How does a binder grip a surface that mixes greasy side chains with acids, amides and exposed backbone? Covering the nonpolar parts pays, but any polar group buried along the way needs a partner to replace the water it loses. That is the problem posed by this site, a stretch of helices and loops on an ABM domain-containing protein from Actinomycetota.

The target: MHAVVFQVDLKEGQEEKQVREELDQLIGFVETLPGFVRGTWVNDGRRGLSLVFFESEEAARNVAAGASMPPDSTVTLRSVDVYEVWGEAPR

The starting binder, a 114-residue nanobody: QVQLVESGGGLVQAGGSLRLSCAASGSIDGFVFMGWYRQAPGKQRELVAAINYGGVPLYADSVKGRFTLSRDNAKNTVYLQMNSLKPEDTAVYYCNVLGTRRYWGQGTQVTVSS

Numbering runs sequentially along each chain and follows no antibody scheme. Every structure and binding effect described here comes from computation, not experiment. Each mutant is compared with the parent, meaning the best design so far.

At the outset, the binder's F33, A50, L98 and R102 gather around the target's helical F29. Framework residues Y37 and L47 meet the target's T32, while the CDR loops reach the target's E22 and its segment from N62 to D72.

The binder's R102, in CDR3, lies against the target's F29 and hydrogen-bonds to the backbone of G28. What is the likely effect of R102->Q?

Result: Likely no real change in binding, so the parent stays. The glutamine gives up those contacts and hydrogen-bonds to the target's Q25, including its backbone, while the binder's R101 also settles against Q25. The gains and losses may simply cancel.

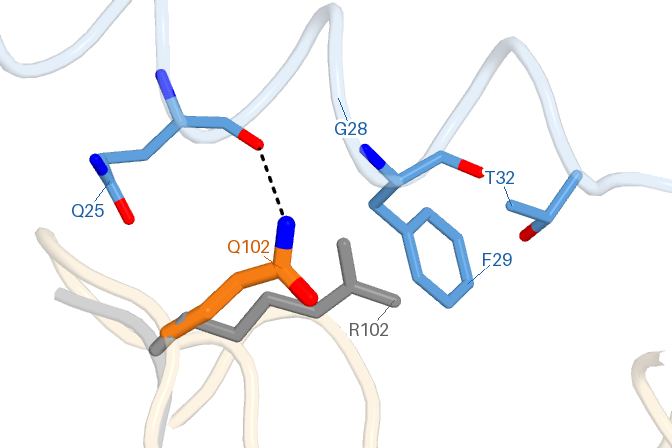
R102->Q near the target's Q25, G28, F29 and T32, with the old side chain gray, the new one orange and target residues blue. Throughout, dashed lines are the polar contacts of just the one model drawn; the text follows the consensus of the predictions, so the two can differ.

The binder's L98, also in CDR3, touches the target's Q25, L26 and F29. Should we expect L98->F to boost binding?

Result: No, expect a decline. Phenylalanine reaches the same residues and no others. Its larger, rigid ring may fit this stretch of helix less comfortably than leucine does.

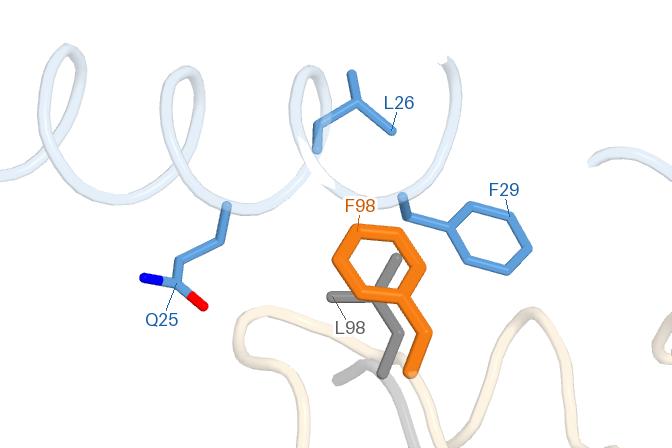
L98->F beside the target's Q25, L26 and F29.

In CDR2, the binder's L58 rests on the target's N62. Does L58->Y affect binding?

Result: It seems to: predicted binding weakens. Yet tyrosine touches the target's L33, P34 and V63 as well as N62, and hydrogen-bonds to the N62 backbone. These contacts do not explain the loss, and they show that a wider footprint need not be a better one.

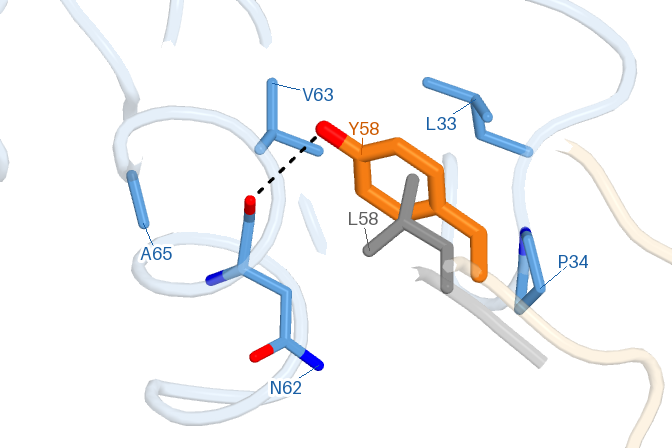
L58->Y among the target's L33, P34, N62, V63 and A65.

The binder's F33, in CDR1, packs against the target's F29. What is F33->Y likely to do?

Result: Binding likely improves, and this mutant becomes the parent. Tyrosine keeps the contact with F29, and its hydroxyl has no evident hydrogen-bond partner on the target. The changes lie elsewhere: the binder's V56, T100 and R102 now reach the target's N62, P70 and G28 respectively, while L98 leaves Q25. Perhaps the hydroxyl shifts how the binder sits while the ring preserves the aromatic pairing.

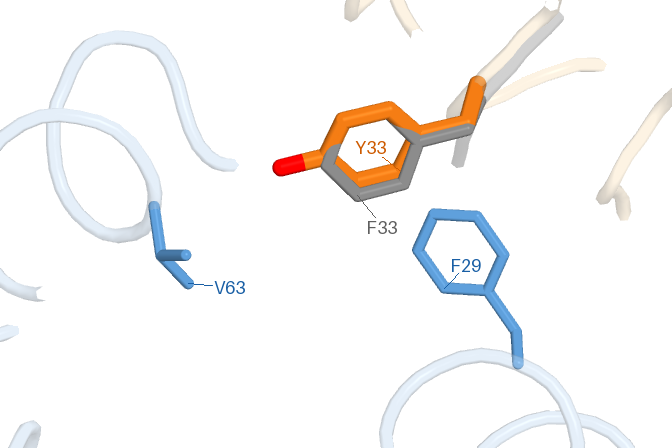
F33->Y with the target's F29 and V63.

The binder's G99, in CDR3, has no side chain and only grazes the target's P70. Should we expect G99->R to strengthen binding?

Result: Yes, a boost is likely, and R99 joins Y33 in the parent. Arginine lies along P70 and forms a salt bridge with the target's D72. Its hydrocarbon stem suits the proline ring and its positive tip suits the acid. This apparently outweighs the loss of contact between the binder's D29 and the target's P71, and between the binder's A50 and the target's F29.

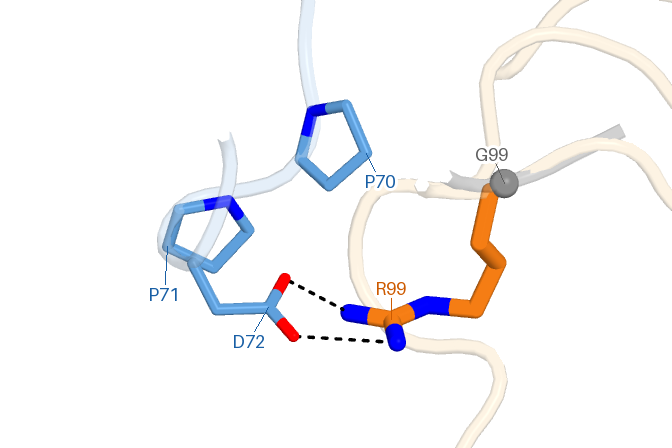
G99->R beside the target's P70, P71 and D72.

The parent's Y33 sets its ring against the target's F29. Does Y33->L make a difference to binding?

Result: It seems to: modelled binding weakens. Leucine still meets F29 and also reaches the target's L33, while the binder's A50, L58 and L98 pick up the target's F29, P34 and L26 respectively. Even so, a flat aromatic face is probably a better partner for F29 than a branched aliphatic group.

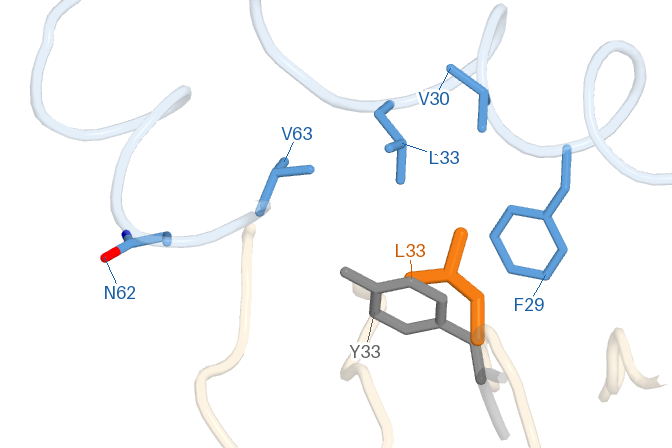
Y33->L among the target's F29, V30, L33, N62 and V63.

The binder's G54, in CDR2, only brushes the target's G66. What is the likely effect of G54->Y?

Result: Likely a loss in binding. Tyrosine does pack against G66, but the binder's V56 loses the target's N62. Glycine allows backbone angles that other residues resist, so replacing it may disturb CDR2 for little return.

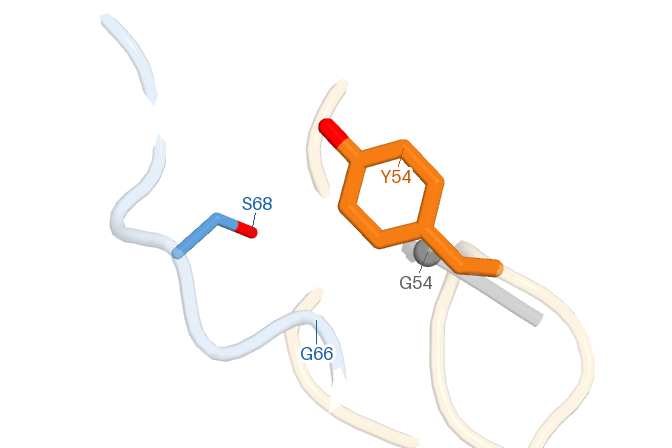
G54->Y near the target's G66 and S68.

Return to the binder's Y33, the ring that faces the target's F29. Should we expect Y33->R to improve binding?

Result: No, expect a steep decline. The mutant yields no reliable model of the complex, so its contacts cannot be read. A plausible cause is the cost of placing a charge against a hydrophobic patch.

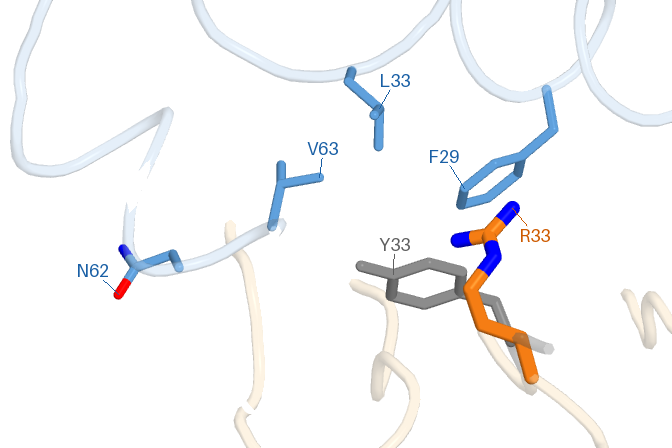
Y33->R laid onto the parent's pose, with the target's F29, L33, N62 and V63.

The parent still has L58, in contact with the target's N62. Does L58->R affect binding?

Result: It seems to: predicted binding falls sharply, and the binder's placement becomes uncertain. Both replacements tried here are larger and more polar than leucine, which suggests that the spot suits a compact nonpolar side chain.

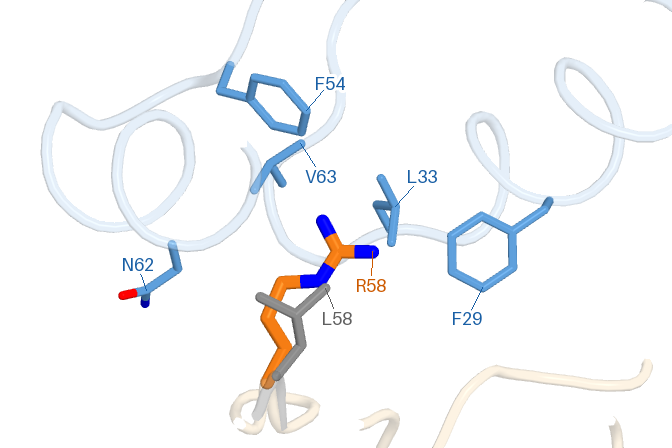
L58->R laid onto the parent's pose, with the target's F29, L33, F54, N62 and V63.

Consider the binder's Y33 again, packed on the target's F29. What is the likely effect of Y33->V?

Result: Likely a large loss in binding. Valine still touches F29, and the binder's V32, A50 and Y53 gain the target's M69, F29 and S68 respectively. However, V56 loses the target's N62, and both R99 and T100 lose P70. So short a side chain may fail to fill the ring's space, letting the surrounding loops shift.

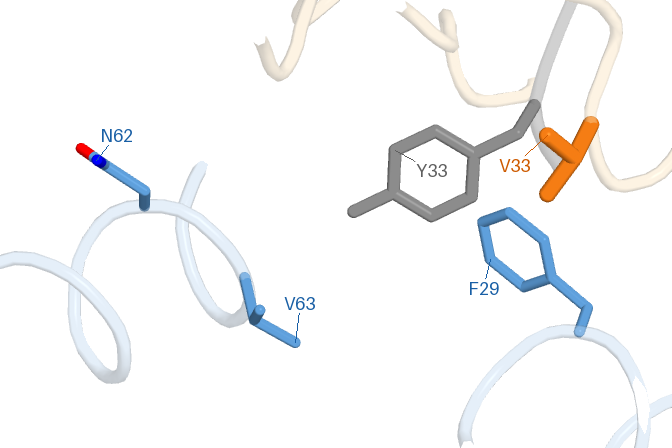
Y33->V with the target's F29, N62 and V63.

In the current parent, which carries Y33 and R99, the binder's R102 touches the target's G28 and F29 and makes a main-chain hydrogen bond to Q25. Should we expect R102->Q to boost binding here?

Result: Yes, a boost is likely, and Q102 is carried forward. Glutamine lets go of G28, but keeps the main-chain bond and adds a hydrogen bond to the Q25 backbone. Unlike in the starting background, it also stays against F29, which may be why a previously neutral substitution now helps. Whether Y33, R99 or both make this possible is unresolved.

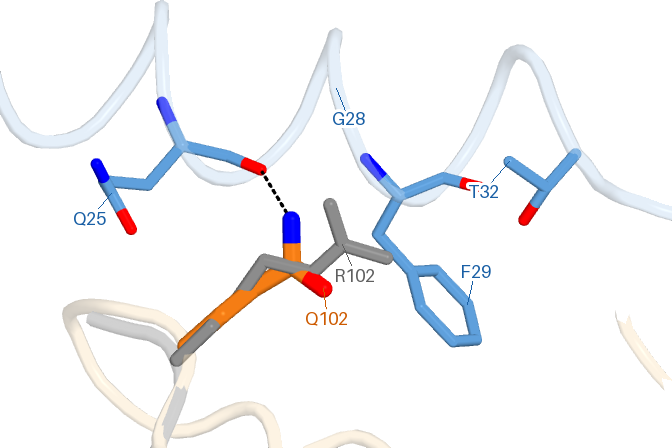
R102->Q beside the target's Q25, G28, F29 and T32.

The binder's T100, in CDR3, nestles against the target's E22, P70, D72 and S73. Does T100->F change binding?

Result: It seems to: computed binding weakens greatly. Phenylalanine keeps E22 and D72 but loses P70 and S73. A bulky nonpolar ring is probably a poor match for an acid-lined spot that accommodates a small hydroxyl-bearing residue.

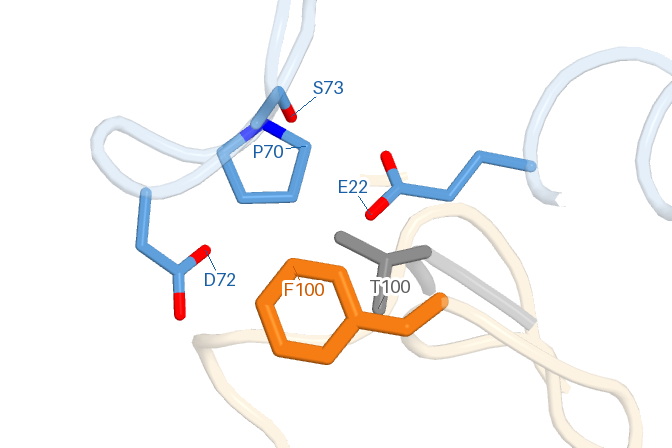
T100->F among the target's E22, P70, D72 and S73.

The binder's L98 now packs only on the target's F29. What is L98->N likely to do?

Result: Binding likely drops a long way. Asparagine makes only glancing contact with the target's Q25, L26 and F29. The binder's N52 gains a hydrogen bond to the target's G66 backbone, but Y37, T100 and R101 lose the target's F29, S73 and Q25 respectively. Since phenylalanine also fares worse, both the shape and the greasiness of leucine appear to matter.

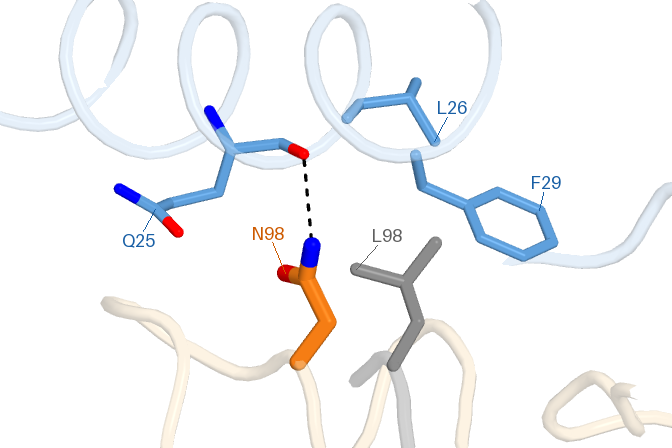
L98->N beside the target's Q25, L26 and F29.

The binder's Y53, in CDR2, just skims the target's S68. Should we expect Y53->N to help binding?

Result: No, expect little change, and the parent keeps Y53. Asparagine sits just as loosely beside S68, and the binder's T100 loses the target's S73. A position so lightly engaged probably contributes little with either side chain.

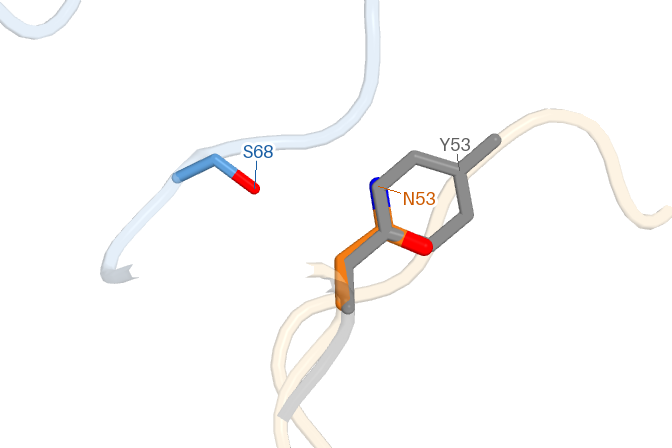
Y53->N next to the target's S68.

The binder's Y33 remains paired with the target's F29. Does Y33->I affect binding?

Result: It seems to: predicted binding is much weaker. Isoleucine touches F29 and the binder's Y53 gains the target's S68, but Y37 loses F29. Isoleucine and valine both branch next to the backbone and both do heavy damage, whereas leucine's loss is milder. That early branch may add a poor fit to the cost of removing the ring.

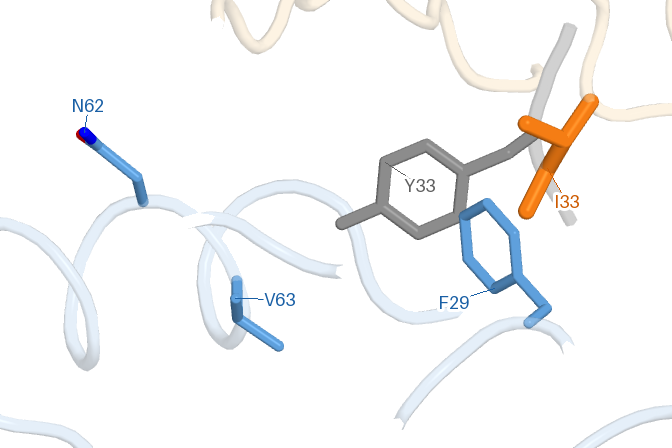
Y33->I with the target's F29, N62 and V63.

Take the same contact, the binder's Y33 against the target's F29. What is the likely effect of Y33->K?

Result: Likely a severe loss in binding, with no trustworthy bound arrangement to inspect. As with arginine, a flexible, charged chain seems unable to stand in for an aromatic ring here.

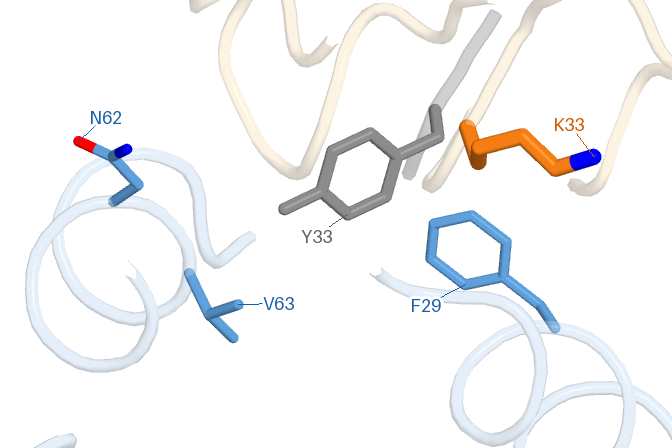
Y33->K with the target's F29, N62 and V63.

The best design overall carries F33->Y, G99->R and R102->Q. It is predicted to bind far better than the starting nanobody, and its interface is modelled with confidence.

Its sequence: QVQLVESGGGLVQAGGSLRLSCAASGSIDGFVYMGWYRQAPGKQRELVAAINYGGVPLYADSVKGRFTLSRDNAKNTVYLQMNSLKPEDTAVYYCNVLRTRQYWGQGTQVTVSS

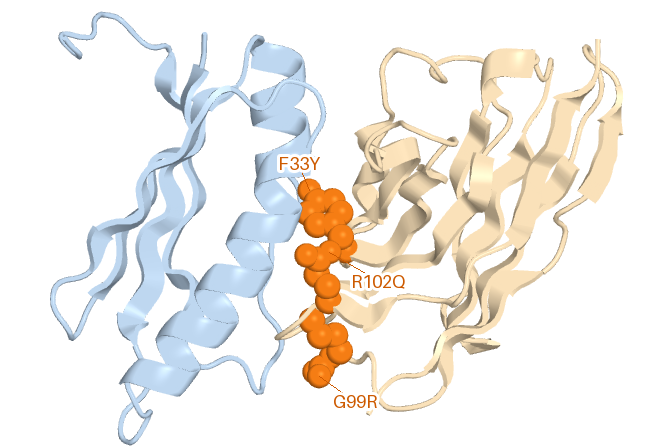
The final complex, with the target pale blue, the binder pale orange and the side chains that differ from the start as orange spheres.

What does this target want from a binder? The predictions favor close packing around its F29, with an aromatic ring at binder position 33, preferably tyrosine, and leucine at 98. They favor arginine at 99 to cover the target's P70 and pair with D72, a small polar threonine at 100, and, once Y33 and R99 are present, glutamine at 102 to hydrogen-bond with the target's Q25. In CDR2 they favor leucine at 58 and glycine at 54, while 53 accepts tyrosine or asparagine. The binder's Y37 and L47 cover the target's T32 to P34, and N52 bonds to its A65 backbone, though none of these is varied.

The predictions weigh against positive charge at binder positions 33 and 58, aliphatic replacements at 33, a polar amide at 98, and aromatic bulk at 54, 58, 98 or 100. Added contacts appear to pay only when the side chain also suits the shape and chemistry of its surroundings.